# Side-chain changes in a minibinder against a helix-hairpin-helix protein

The target was a helix-hairpin-helix domain-containing protein from Eubacteriales.

Target sequence: MKECVCGLDCSACSQFGAACPGCAALKGRVCWTPALDIDCCSIYRCAKSKGLAHCGFCTELPCDIWRTLRDPAQNEEAFQESLQARIKALYQRTLKESDLLQIPGVGKTIAENLINIGCPTVASLRGKDPEELYAKDCAYKGFQEDRCLLYVFRLAVYFAENETHDPDQLKWWNWKDRT

Starting 70-residue minibinder: GAEERLVRSVRRRLERLKEIEDDQEIYREFMRILREVKARGIRDEEFLNEIRKAFFRNLGFWHGGKRLNQ

Modelled complex:
Amino acid sequence: MKECVCGLDCSACSQFGAACPGCAALKGRVCWTPALDIDCCSIYRCAKSKGLAHCGFCTELPCDIWRTLRDPAQNEEAFQESLQARIKALYQRTLKESDLLQIPGVGKTIAENLINIGCPTVASLRGKDPEELYAKDCAYKGFQEDRCLLYVFRLAVYFAENETHDPDQLKWWNWKDRT
Amino acid sequence: GAEERLVRSVRRRLERLKEIEDDQEIYREFMRILREVKARGIRDEEFLNEIRKAFFRNLGFWHGGKRLNQ
């Protein structure tokens, strides 16, 4: 759901639009918080304190708050399945909303790669080591990617770290190894 | 004693919730139960967690989710 910072699908909730006007309207003081003896959803509070539209723009997802604020009625398998579904939903929103696609050579697939390894925006690439990003992506996927992906990551970091760009440096093939 | 009677009453009410389809009615009943339990100062965490689990099985995290009842 667009307005849900935590990736739950409010459109499937019979209370949404009736008794529940949504997390933004409630300032995170949602209907289940009394059952947990808390006054506000800690996921909502965290996202707003960081100025994020939703947790899909957080470089720490999944975080300790996500791992601990859970439906106490779910067994572990169901919780992990819900967690992954919520992350997937948020990352698809991030993909649609992110400025990553402004980077030459970064299409939808590579933008998804970057989001999955904790780089949801152009700004999040500043200061990153392209070799480390490549290693993280390979570890995340469980296999070694084509080396051309490393060249695109080198371009992506260059793009993020500079306000103006040399046109020749916006061509990923110019970032290949120098031997 | 009085605490045992409340615990048995709450458990019966939780069981009856499985027969209710109106989520707002379920929510109002849970709020009554939580208020009564808090007012009595019950500190049995296992019992309190029983109530919390029942809440989320019936109402979920507001995603209008399926009830976890039969």

All structures and effects on binding were computed, and none has been tested experimentally.

The site centred on a hydrophobic helical patch of the target (Trp32, Pro34, Ala35 and Leu36), flanked by loops bearing Leu8, Ser14, Asp71 and Pro72. The binder met it with helices 2 and 3 and the loop that follows them. Each variant was made from, and compared with, the incumbent, meaning the best design so far.

## 1. W62K

Binder loop residue Trp62, which rested against target Leu8 and Trp32, became lysine. The change was predicted to weaken affinity. The variant could not be placed reliably on the target, possibly because a charge is costly beside these nonpolar side chains.

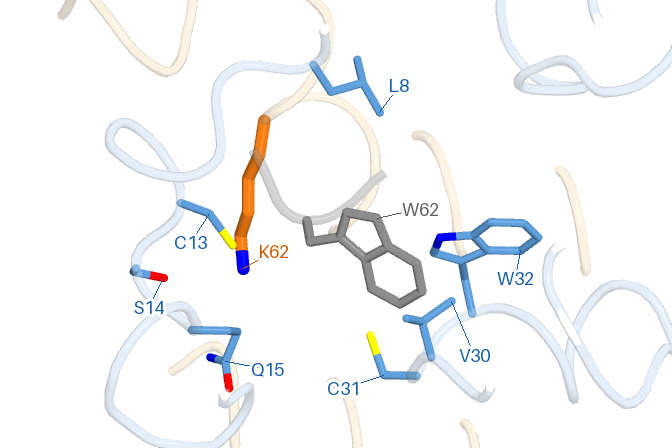
W62K overlaid on the incumbent's pose, with the old side chain gray, the new one orange and target residues, including Leu8 and Trp32, blue. These views use one predicted model apiece and draw its polar contacts as dashes; some don't hold up in repeat predictions, and the text doesn't count them.

## 2. W62Y

Tyrosine replaced the same tryptophan beside target Leu8 and Trp32. Modelled binding appeared unaffected. In a shifted pose, Tyr62 lay against target Cys31 and binder His63 against target Cys20, while binder Asp23 lost its hydrogen bond to target Ser14. The gains may have offset the losses.

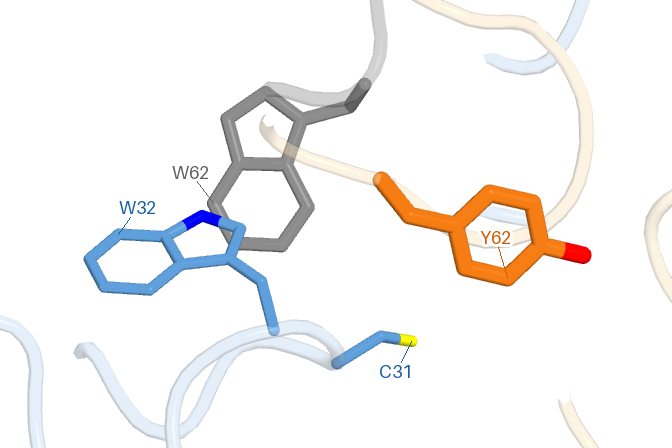
W62Y near target Cys31 and Trp32, with the incumbent overlaid on the new pose.

## 3. W62G

Glycine at binder position 62 removed the side chain that met target Leu8 and Trp32. The variant was predicted to bind about as well as the incumbent. The binder moved, Gly62 only grazed target Cys13 and Cys31, and the bond from Asp23 to target Ser14 was again lost. The large ring therefore seemed dispensable.

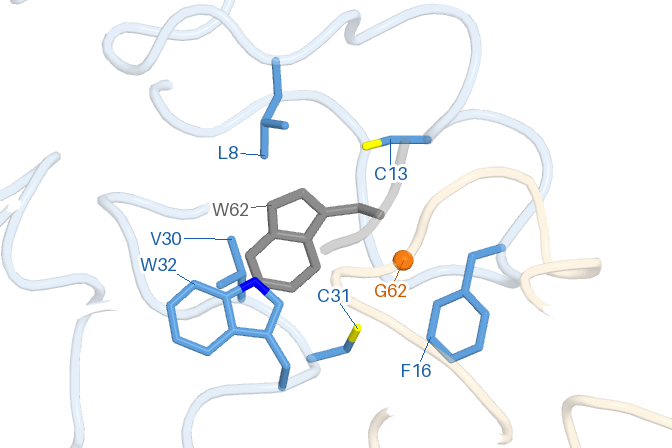
W62G with target Leu8, Cys13, Cys31 and Trp32.

## 4. F56Q

Phe56, on binder helix 3, sat among target Trp32, Leu36, Asp71 and Pro72 and was changed to glutamine. The expected effect on affinity was detrimental. No dependable binding arrangement emerged. An amide buried here would probably give up water without finding adequate hydrogen-bond partners.

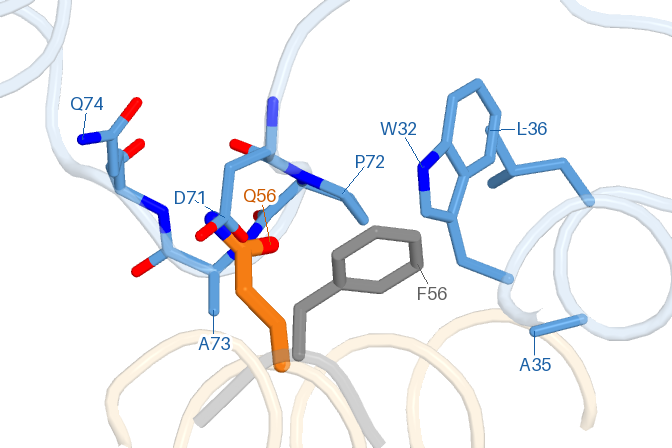
F56Q overlaid on the incumbent's pose, near target Trp32, Leu36 and Pro72.

## 5. F56H

Histidine took the place of binder Phe56 against target Trp32, Leu36, Asp71 and Pro72. This variant was predicted to be a far weaker binder than the incumbent. Its position on the target was uncertain, suggesting that a polar ring could not stand in for a nonpolar one.

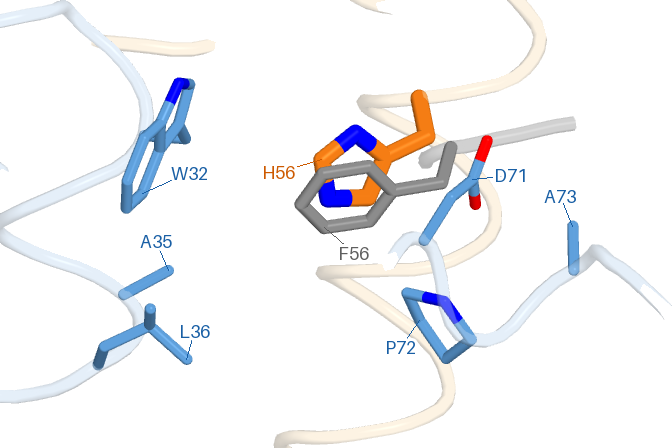
F56H with target Trp32, Leu36, Asp71 and Pro72.

## 6. F56N

Binder Phe56 was next changed to asparagine, in the same pocket around target Trp32 and Leu36. Computed binding deteriorated sharply relative to the incumbent. No well-defined complex was obtained, and the cost of burying a polar group was again a plausible cause.

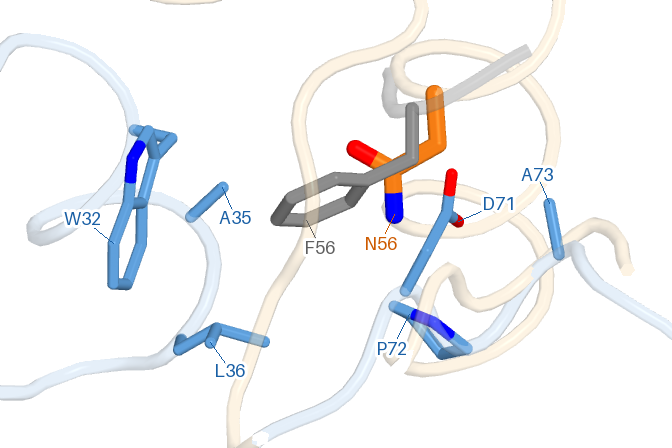
F56N overlaid on the incumbent's pose, near target Trp32, Leu36 and Pro72.

## 7. R52W

Arg52, on binder helix 3, hydrogen-bonded to the backbone of target Ala35 and was replaced by tryptophan. The change was predicted to weaken affinity greatly. The variant had no trustworthy placement. A rigid, bulky ring may fit poorly where flexible arginine could reach the target backbone.

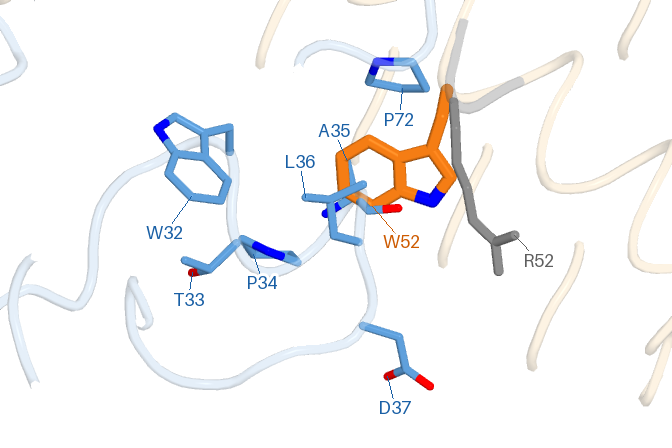
R52W overlaid on the incumbent's pose, near target Ala35, Leu36 and Asp37.

## 8. F56A

Alanine replaced binder Phe56, removing the ring that touched target Trp32, Leu36, Asp71 and Pro72. Modelled binding appeared essentially unchanged. The binder repositioned, bringing Ala56 against target Pro72 and Ala73. Binder Arg52 gained packing with target Ala35 and Pro72, and binder Phe61 with target Leu36, although the Asp23 bond to target Ser14 disappeared. Neighbours could apparently compensate for a small nonpolar residue here, but not for the polar ones tried.

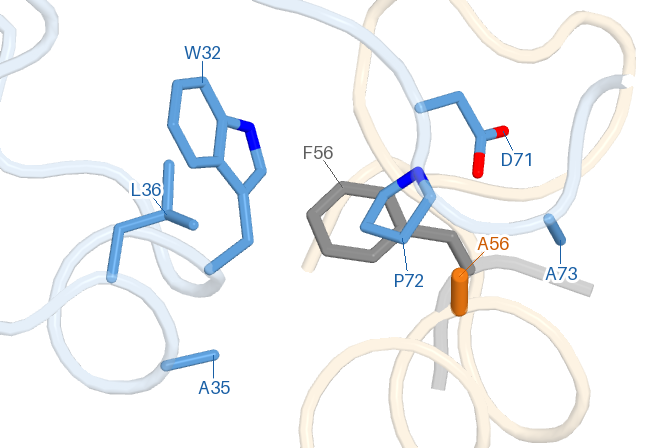
F56A with target Trp32, Leu36, Pro72 and Ala73.

## 9. W62I

With the starting design still the incumbent, Trp62 was changed to isoleucine beside target Leu8 and Trp32. The variant was expected to bind about the same. The pose altered, Ile62 merely brushed target Trp32, and binder Asp23 lost its bond to target Ser14. As with glycine, an uncharged residue seemed tolerable even with little contact.

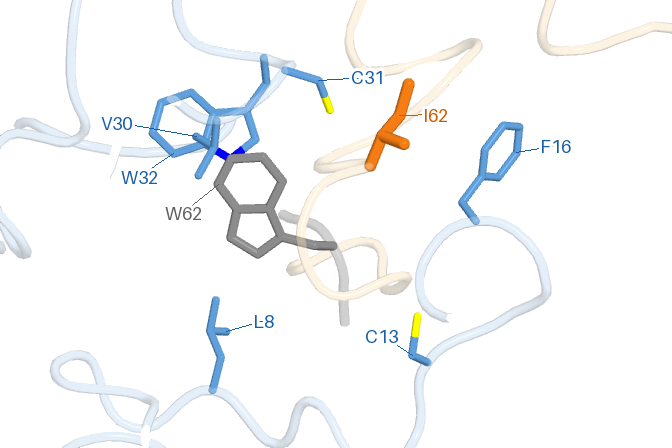
W62I with target Leu8, Cys31 and Trp32.

## 10. W62M

Methionine was substituted for binder Trp62 at its contact with target Leu8 and Trp32. The predicted effect on affinity was beneficial, and this variant became the incumbent. Met62 kept both contacts and reached target Leu69, while the Asp23 bond to target Ser14 was lost. A flexible nonpolar chain may follow this surface better than a rigid ring or β-branched isoleucine.

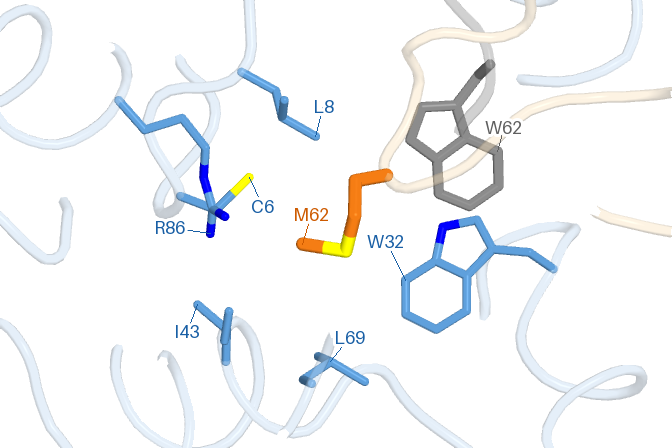
W62M near target Leu8, Trp32 and Leu69, with the earlier binder overlaid on the new pose.

## 11. M62L

Binder Met62, in contact with target Leu8, Trp32 and Leu69, became leucine. In predicted binding, the variant was much like the incumbent, so methionine stayed. Leu62 lay against target Trp32 and Asp71. Binder Phe61 traded target Arg70 and Asp71 for Gln15 and Cys31, and the backbone of binder Leu59 hydrogen-bonded to target Gln15. Aliphatic packing against target Trp32, common to both designs, may have mattered more than reaching Leu69.

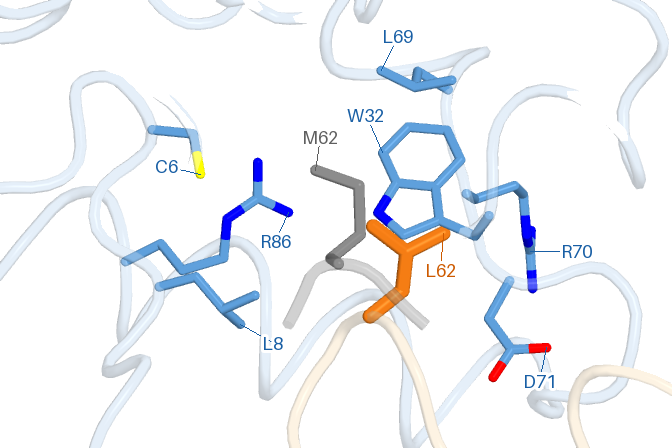
M62L with target Leu8, Trp32, Leu69 and Asp71.

## 12. K38T

Lys38, on binder helix 2, formed a salt bridge with target Asp37 in the incumbent and was changed to threonine. Computed binding deteriorated greatly. No reliable pose was found, plausibly because short, neutral threonine could not replace the charge pair. Threonine also tends to destabilize helices.

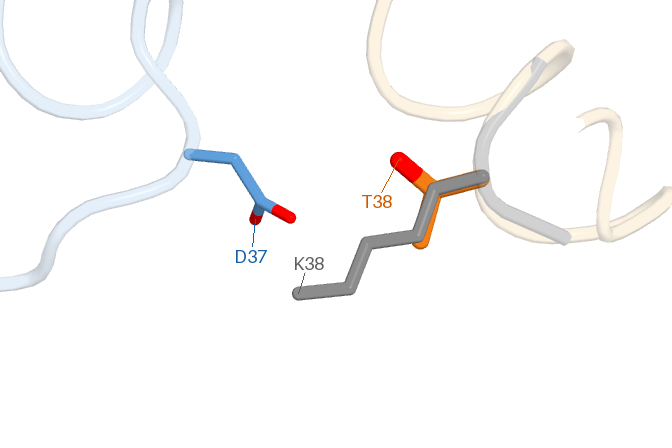
K38T overlaid on the incumbent's pose, beside target Asp37.

## 13. F61N

Binder loop residue Phe61, which lay against target Trp32, Leu69, Arg70 and Asp71, became asparagine. The change was predicted to leave affinity about as it was, and was not kept. Asn61 made no lasting contact, and binder Asp23 lost a hydrogen bond to target Gln15. In the rearranged complex, however, binder Leu59 and Leu68 covered target Trp32 and binder Arg52 bonded to the backbone of target Ala35, which probably compensated.

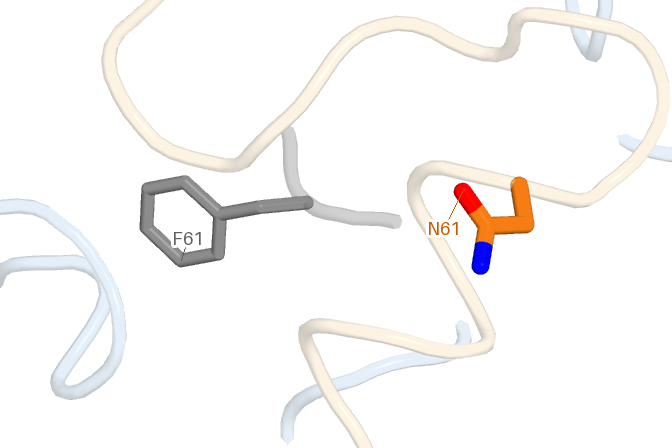
F61N with the incumbent overlaid on the new pose and no target residue near enough to draw.

## 14. D23S

Asp23, on binder helix 2, hydrogen-bonded to target Gln15 and was replaced by serine. Modelled binding appeared enhanced, and the change joined W62M in the incumbent. Ser23 made only slight contact with target Gln15, which instead engaged binder Phe61 and the Leu59 backbone. Phe61 left target Arg70 and Asp71, and binder Arg52 gained contact with target Leu36. The smaller, neutral residue may have freed Gln15 for better partners.

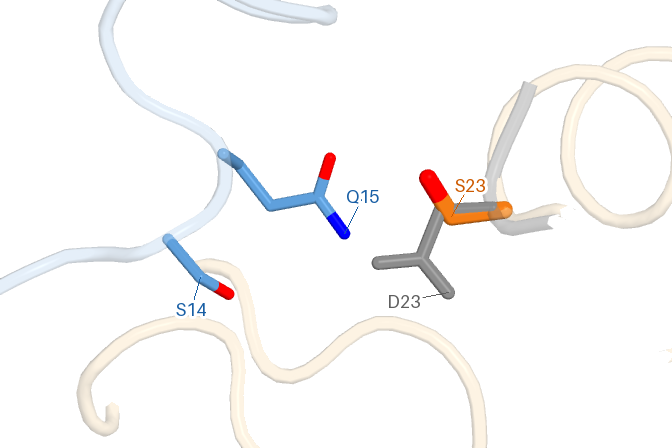
D23S with target Ser14 and Gln15.

## 15. H63N

Binder loop residue His63, which leaned on and hydrogen-bonded to target Asp71, became asparagine. The variant was predicted to bind better and became the incumbent. Asn63 only skimmed target Asp71 and Gln74, so the contacts did not explain the gain.

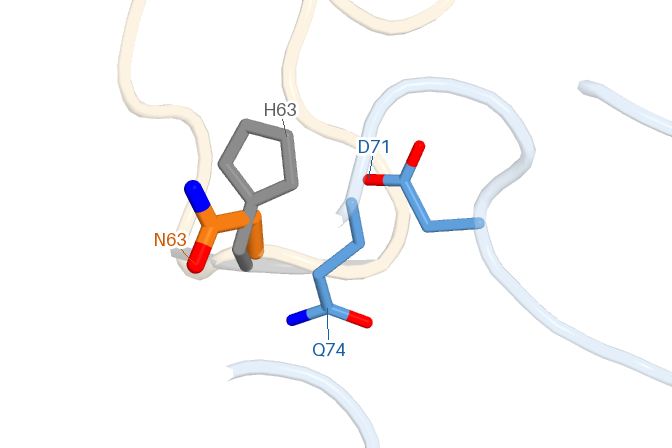
H63N with target Asp71 and Gln74.

## Final design and target preferences

The best design carried D23S, W62M and H63N. Its predicted binding was far better than that of the starting design, and its interface was modelled with confidence.

Final sequence: GAEERLVRSVRRRLERLKEIEDSQEIYREFMRILREVKARGIRDEEFLNEIRKAFFRNLGFMNGGKRLNQ

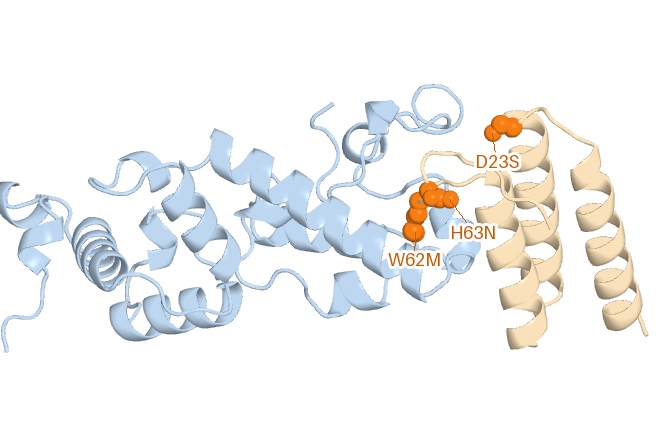
The final complex, with the target pale blue, the binder pale orange and the changed side chains as orange spheres.

The predictions favored nonpolar cover for the target's helical patch. Binder Phe55, Phe56, Phe61 and Met62 surrounded target Trp32, with Met62 now also meeting target Arg70 and Asp71. Binder Met31 and Leu34 covered target Pro34 and Ala35. Hydrogen bonds ran from binder Tyr27 and Arg52 to the target backbone at Cys31 and Ala35, and from the binder backbone at Leu59, Gly64 and Gly65 to the target's Ser14–Gln15 segment.

Among the binder positions varied, the predictions favored methionine or leucine at 62, a nonpolar residue at 56, arginine at 52, serine at 23 and asparagine at 63. Lysine was preferred at 38, although its salt bridge was not among the final contacts. The changes they argued against were lysine at 62, polar side chains at 56, tryptophan at 52 and threonine at 38.